The target is an antibiotic biosynthesis monooxygenase from Streptomyces. Its binding site consists of a helical stretch, a strand beside it and nearby loops, with nonpolar side chains bordered by charged ones.

Target sequence: MTGRHTGPIVLVARMKARPGKEQELWDALPALVSATRQEDGCLTYVPHEGLDDPGLLVMHEVWQSEEHLRAHSASAHLRAFAERVATLTVNGIEIERLAEIEL

The binder is a helical minibinder of 83 residues, with this starting sequence: SNAEDDRERRRLKEEFNELVQELADLIEKYANEEEKKEYIAVIGELQYHVAFHKRGEDGIEIISEAIERLREMIREVLRLARR

A model of the two together, with the target as the first chain:
């Protein structure tokens, strides 16, 4: 049975803007990104837009540990972001938690 | 986990997202600005909870409870439409 991963946590968070809400979703990013990058254990935090899907927003994140990600998930700036974008997406926030395959 | 649980979780997430879209449309049409702020805050908390629950927890139960809350809110906003 797989136990808890102890290395860095890679996270991909996907949000698809509702038609016509793309700019409002994008406008919420600077405050979130700025605050998140100041958190302990935030190793990577980069928003991406879909090249073939103009309403797709993907946040690529790397956190030093599970505990750092947990602190981020409880942060005021993440909660403020979630509230601000609550009705702007078709799929909410879809998250994949990943670990790097070391080769 | 087994394939049936994964399929049910995906189905529930699809239903959750559809209800959020329906509720968002209803709020825009029928709620005043104060009501909109309150509903949007609750929707945000539900989306946050669904998105950030730990893998392997009672995901089906968490999503199901969020769906029930959205349905209650939809009924409430529909009552506002009739005032």
């Amino acid at each position: 049975m797989t136990g808890r991963h102890t290395g860095p946590i890679v996270l991909v968070a996907r949000m698809k803007a509702r038609p016509g809400k793309e700019q409002e979703l994008w406008d919420a990013l600077p405050a979130l990104v700025s605050a998140t990058r100041q958190e302990d254990g935030c190793l990577t935090y980069v928003p991406h837009e879909g090249l073939d899907d103009p309403g797709l927003l993907v946040m690529h994140e790397v956190w030093q540990s599970e505990e750092h990600l947990r602190a981020h998930s409880a942060s005021a700036h993440l909660r403020a972001f979630a509230e601000r974008v609550a009705t702007l997406t078709v799929n909410g926030i879809e998250i994949e938690r990943l670990a790097e395959i070391e080769l | 986990s087994n394939a049936e649980d994964d399929r049910e979780r995906r189905r529930l997430k699809e239903e959750f997202n559809e209800l959020v879209q329906e509720l968002a449309d209803l709020i825009e049409k029928y709620a005043n600005e104060e009501e909109k702020k309150e509903y949007i805050a609750v929707i945000g908390e539900l989306q946050y909870h669904v998105a950030f629950h730990k893998r392997g927890e009672d995901g089906i139960e968490i999503i199901s409870e969020a769906i029930e809350r959205l349905r209650e809110m939809i009924r409430e906003v529909l009552r506002l439409a009739r005032r």

All structures and binding outcomes here are computed predictions, not measurements.

The binder's first helix lies against target residues R18, T87, V90 and N91, while its second runs past target S73, L78, R79, E83 and A86 to I93 and I95. Each mutant is made from and compared with the reference, the best design so far, which is initially the starting sequence.

## F52V and K54E

For binding to the target, F52V with K54E is predicted to be harmful. Binder F52, on the second helix, rests against target S73, L78 and I95, while binder K54, in the following loop, sits near the like charge of target R70. The mutant has no reliable pose. Glutamate should ease that repulsion, so valine's short reach is the likelier cause, though neither substitution is isolated.

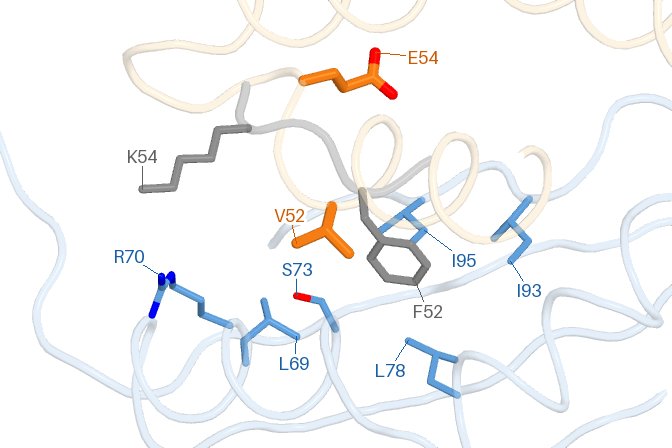
F52V and K54E near target R70, S73, L78 and I95, with old side chains in gray, new ones in orange and target residues in blue. Each close-up shows one of several predicted models, with close polar atoms joined by dashes; the text goes by what most predictions agree on, which may be fewer bonds.

## Q47D and I62V

Where Q47D and I62V are made, predicted affinity slips. Binder Q47, on the second helix, hydrogen-bonds to the backbone of target A86 and touches G92. Binder I62, on the third, has no lasting target contact. The mutant cannot be placed with confidence, possibly because aspartate is shorter and cannot donate that hydrogen bond.

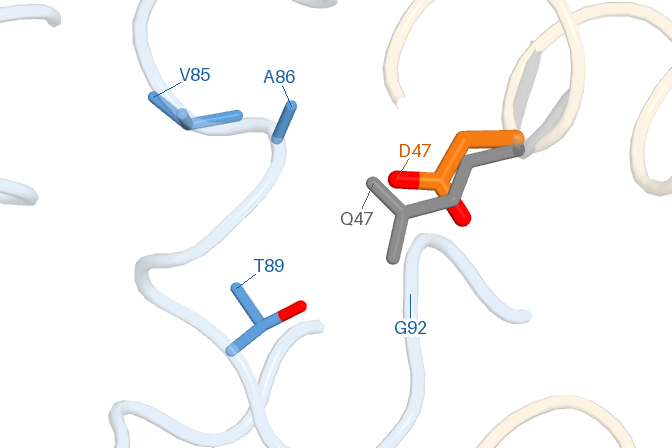
Q47D laid onto the reference pose, near target A86 and G92.

## N17H and Q21W

In terms of predicted binding, N17H with Q21W is neither a gain nor a loss. These first-helix positions keep their respective contacts with target N91 and V90. Histidine adds a hydrogen bond to the N91 backbone, tryptophan extends onto target R18, and binder F52 reaches target I93. The added contacts bring no net benefit, and the reference stays.

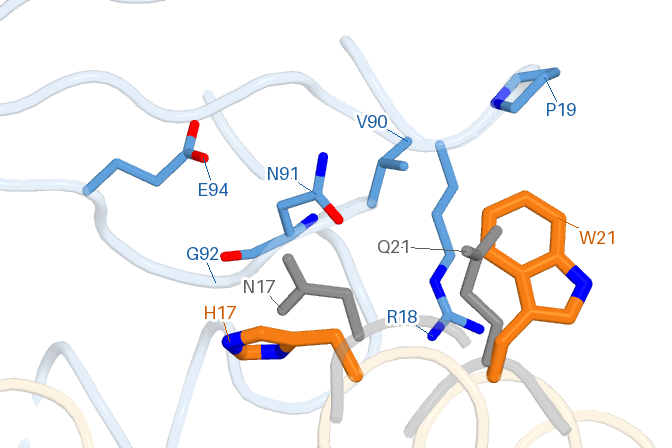
N17H and Q21W beside target R18, V90 and N91.

## A51G

The computed outcome of A51G for engagement of the target is a loss. Binder A51, late in the second helix, sets its methyl group against target I93. Glycine removes that group and tends to loosen helices, either of which could explain why the mutant's placement is uncertain.

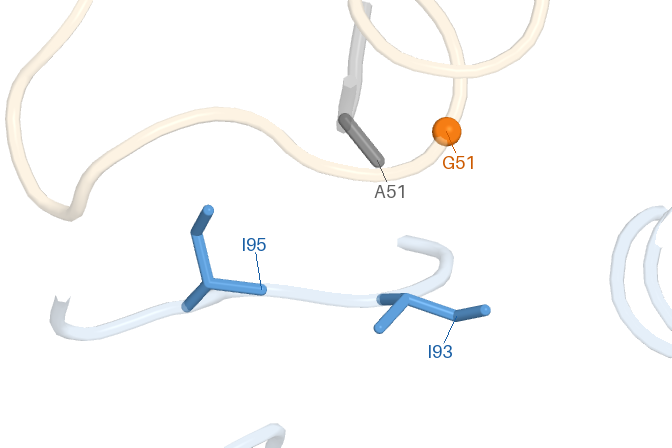
A51G facing target I93 and I95.

## I43S

Adding I43S to the binder is expected to make binding much weaker. Binder I43, on the second helix, covers target A86. No dependable pose emerges with serine, which is probably too small and polar to replace that hydrophobic contact.

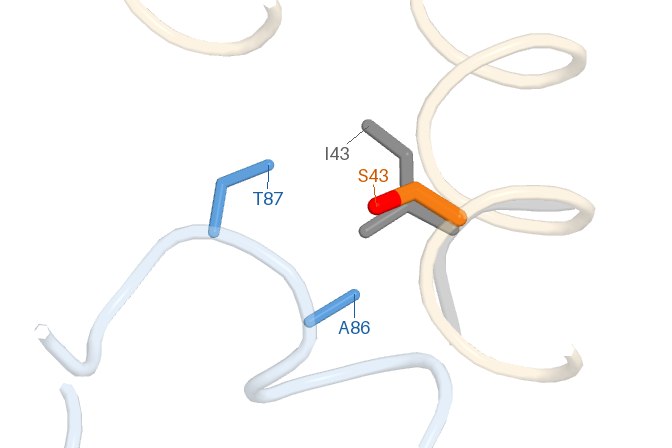
I43S laid onto the reference pose, beside target A86 and T87.

## A41L and I43F

For binding to the target, A41L with I43F is modelled as harmful. In the reference, these second-helix positions meet target E83 and A86 respectively. The mutant has no settled pose. Larger side chains may crowd this close approach between helices, but their separate effects are unknown.

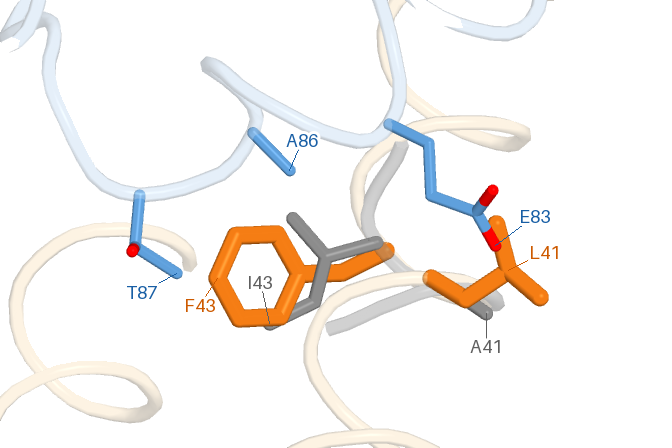
A41L and I43F laid onto the reference pose, near target E83, A86 and T87.

## Q21D

Where Q21D is made, computed affinity falls. Binder Q21 lies against target V90, and a short, charged aspartate may be a poorer neighbour for valine. Nearby target R18 might have welcomed the charge, however, and without a trustworthy pose the cause stays open.

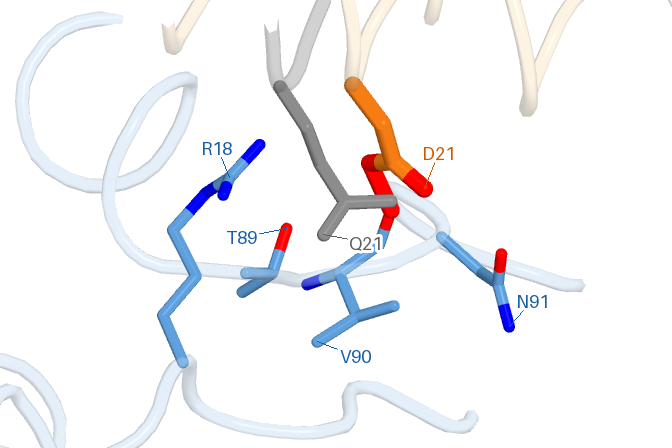
Q21D near target R18, V90 and N91.

## N17Q and F52V

In terms of predicted binding, N17Q with F52V is a step backward from the reference. Glutamine lengthens the amide side chain facing target N91, and valine replaces the ring against target S73, L78 and I95. The new contacts cannot be read reliably. Both mutants carrying F52V lose ground, which casts suspicion on valine without isolating it.

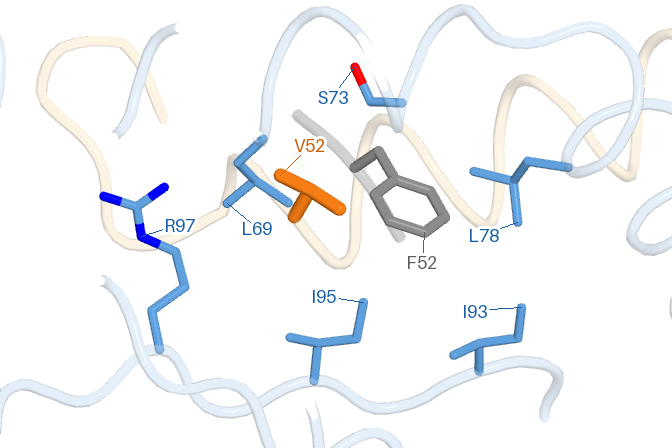
F52V among target S73, L78, I93 and I95.

## A51I

The predicted outcome of A51I for engagement of the target is a loss. A branched side chain replaces the methyl against target I93, and the binder no longer docks convincingly. Since glycine also fares worse, the space seems to suit something of alanine's size.

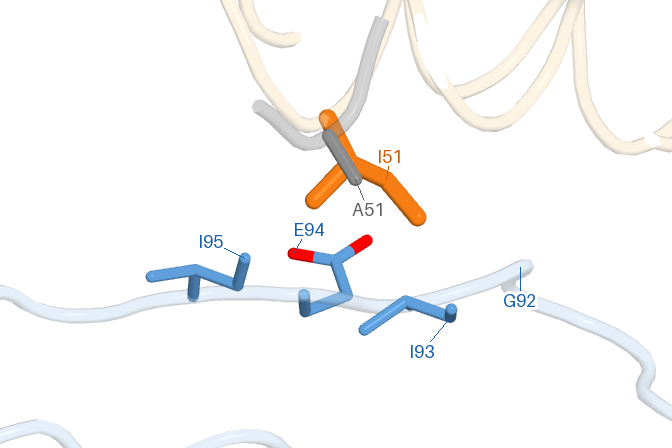
A51I laid onto the reference pose, near target I93 and I95.

## N17Q and A41K

Adding N17Q and A41K is expected to make binding weaker. Binder N17 and A41 touch target N91 and E83 respectively. Lysine could in principle pair with that glutamate, but the mutant yields no clear pose, so the contacts do not show which substitution is responsible.

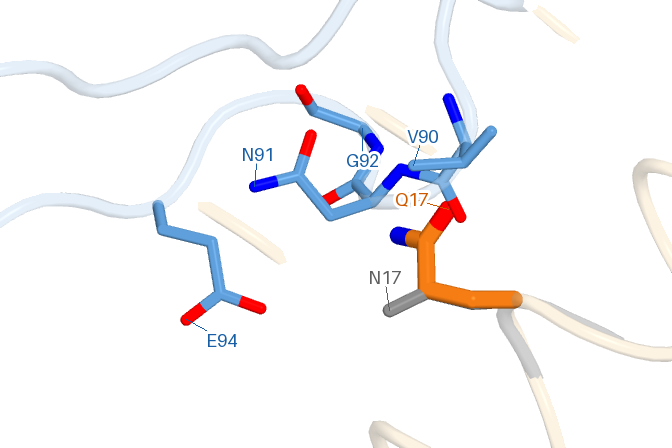
N17Q laid onto the reference pose, near target N91 and E94.

## V20E and F52L

For binding to the target, V20E with F52L is predicted to be inconsequential. Binder V20, on the first helix, only grazes target A86, and glutamate finds no steady partner. Leucine at binder position 52 keeps target I95 but gives up S73 and L78. Elsewhere, binder K13 and K54 form salt bridges with target E94 and binder Y48 reaches target I95, while binder Q21 leaves target V90. Gains and losses appear to cancel, and neither substitution is kept.

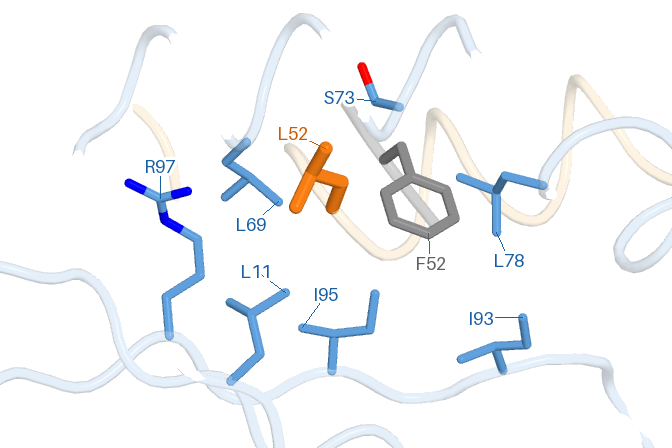
F52L among target S73, L78, I95 and R97.

## I43W and F52L

Where I43W and F52L are made, modelled affinity slips. Binder I43 normally meets target A86, and binder F52 the patch around target I95, but the mutant's position is unresolved. Because F52L is tolerated alongside V20E, the bulky tryptophan is the more plausible cause.

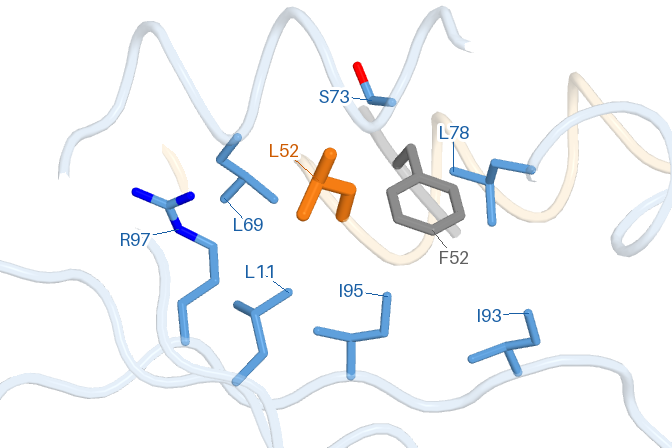
F52L near target L69, S73, L78 and I95.

## N17L

In terms of computed binding, N17L is a step back from the reference. Binder N17 sits against target N91, and no credible pose remains with leucine. The side chains are similar in size, which suggests that this loop prefers a polar neighbour.

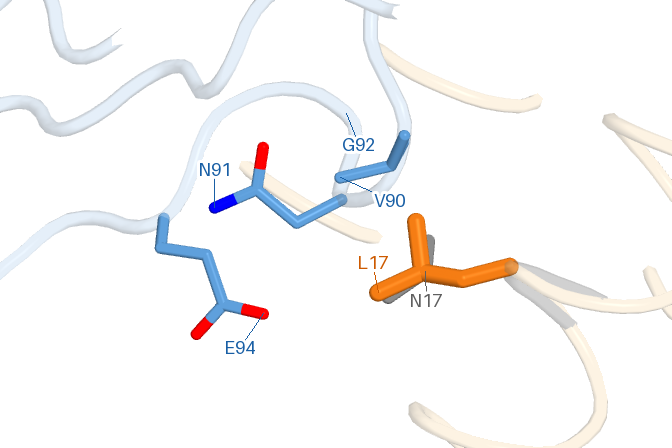
N17L laid onto the reference pose, beside target V90 and N91.

## Q21F and I43T

The predicted outcome of Q21F with I43T is a large loss of target engagement. The original side chains touch target V90 and A86 respectively, and their replacements cannot be located reliably. Binder position 21 accepts tryptophan alongside N17H, whereas I43S alone is very costly, so the small, polar threonine is the likelier problem.

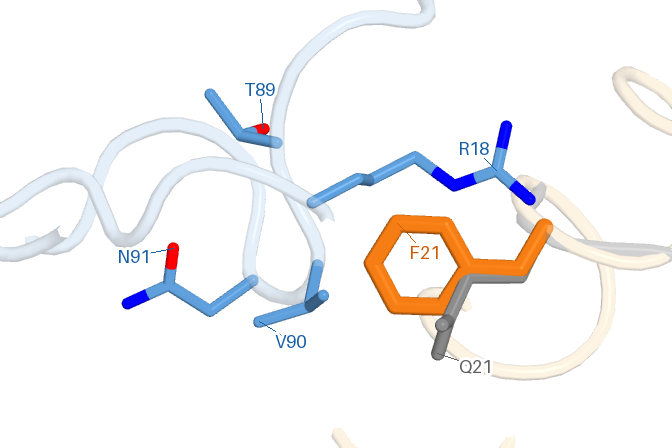
Q21F laid onto the reference pose, near target R18 and V90.

## E45D

Adding E45D to the binder is expected to make binding tighter. Binder E45, on the second helix, forms a salt bridge with target R79, and aspartate keeps it. The contacts alone do not explain the gain, though a shorter side chain may give up less freedom on pairing. This mutant becomes the reference.

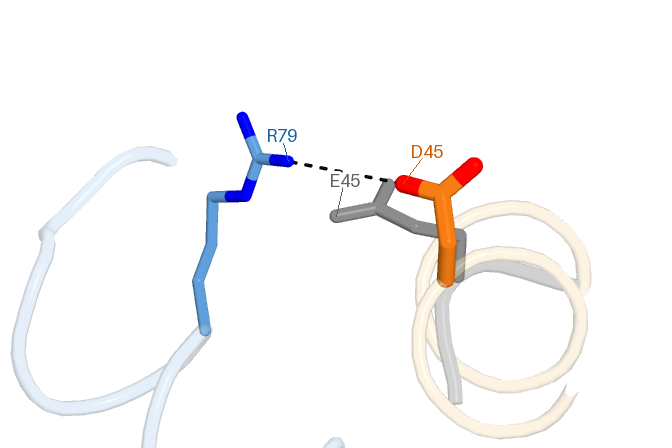
E45D facing target R79.

## F52L and R55N

For binding to the target, F52L with R55N is predicted to be highly beneficial. In the current reference, binder F52 touches target S73, L78, I93 and I95, of which leucine retains only I95. In the binder's loop, R55 has no steady target partner, whereas N55 brushes target I95 and E96.

The whole binder also shifts. Its Y48 and A51 settle onto target I95 and its K54 pairs with target E94. Binder Q21 loses its packing and backbone hydrogen bond with target V90, and binder A24 leaves target T87. A closer fit along the strand may account for the gain, but leucine cannot take sole credit, since its earlier pairings bring no improvement. Both substitutions join E45D in the reference.

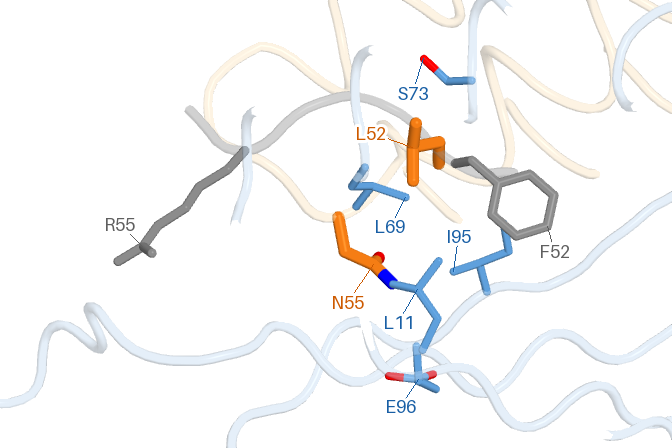
F52L and R55N near target S73, I95 and E96, with the old binder laid onto the new pose.

## V20A and A24L

Where V20A and A24L are made, predicted affinity climbs. Neither first-helix position holds a steady target contact in the reference. Binder A20 still has none, while L24 lightly touches target R18, A86 and T87. Leucine may fill space left by the shift, but such faint contacts explain little, and either substitution could contribute. Both are carried forward.

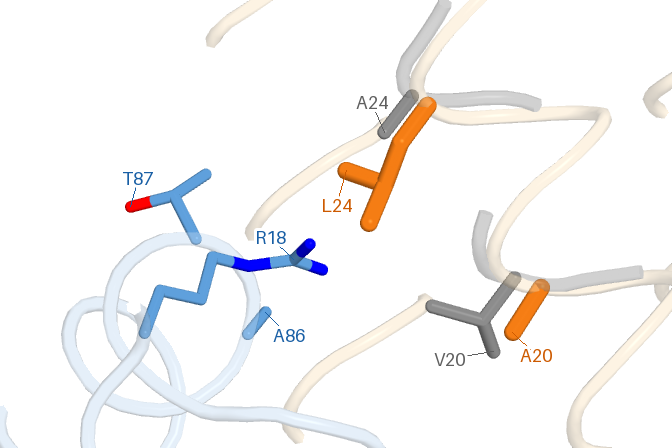
V20A and A24L near target R18, A86 and T87.

## A41R and G44R

In terms of modelled binding, A41R with G44R is a long step backward from the reference. On the second helix, binder A41 rests on target E83, and binder G44 just skims target A82, E83 and A86. Each arginine forms a salt bridge with E83. Binder R44 also presses on target R79, A82 and E83 and hydrogen-bonds to the R79 backbone, but it brings like charges together, and binder I43 loses target A86. Repulsion from R79 and crowding probably outweigh the new bonds.

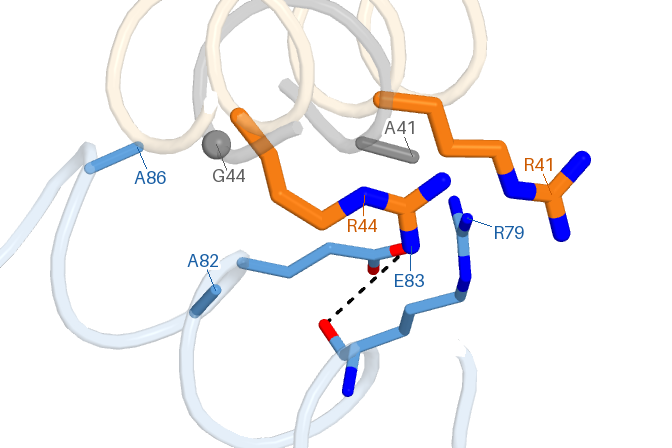
A41R and G44R facing target R79, A82, E83 and A86.

## N17L and L52N

The computed outcome of N17L with L52N for engagement of the target is a large loss. Binder position 17 still touches target N91. Binder L52 lies against target I95 and R97, whereas asparagine keeps I95, drops R97 and hydrogen-bonds to target S73. Binder Y48 also gains a hydrogen bond to S73, but binder K13 and K54 lose their salt bridges with target E94. Those losses and a polar amide on a nonpolar patch may add to the penalty seen with N17L alone. The reference is unchanged.

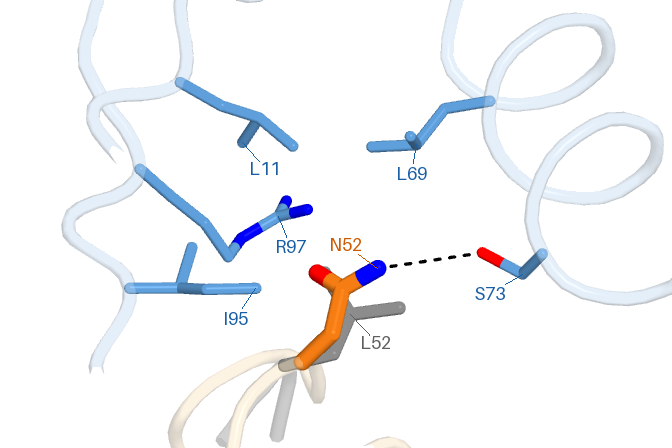
L52N among target S73, I95 and R97.

## The resulting design

The best design overall carries V20A, A24L, E45D, F52L and R55N, and is predicted to bind far better than the start, with a confidently modelled interface.

Final sequence: SNAEDDRERRRLKEEFNELAQELLDLIEKYANEEEKKEYIAVIGDLQYHVALHKNGEDGIEIISEAIERLREMIREVLRLARR

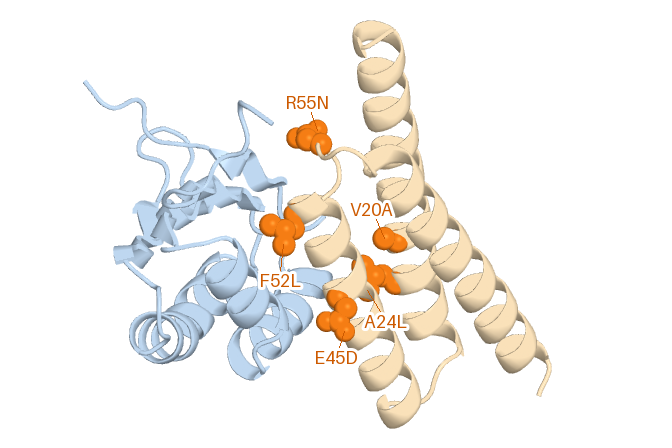
The whole final complex, with the target in pale blue, the binder in pale orange and side chains that differ from the start as orange spheres.

## What the target wants

The predictions favor a second helix that fits closely against the target. Binder I43 supplies a medium-sized hydrophobic group for target A86, with binder I40 against target E83 and T87 and small residues at binder positions 41 and 44. Binder Y48, A51 and L52 gather around target I95. The tyrosine also covers target S73 and L78, and alanine suits position 51 better than glycine or isoleucine.

Around this core, the predictions favor complementary polar groups: binder D45 for target R79, binder K13 and K54 for target E94, binder N17 beside target N91, and binder Q21 hydrogen-bonded to target R18. The benefits of binder L52 with N55, and A20 with L24, are shown only as pairs.

On the binder, the predictions argue against a small polar residue at 43, leucine at 17 and aspartate at 21. Combined substitutions also caution against aromatics at 43, bulk at 41 and 44, aspartate at 47, and valine or asparagine at 52. Extra hydrogen bonds and salt bridges are not expected to help when they displace the existing packing or charge pairs.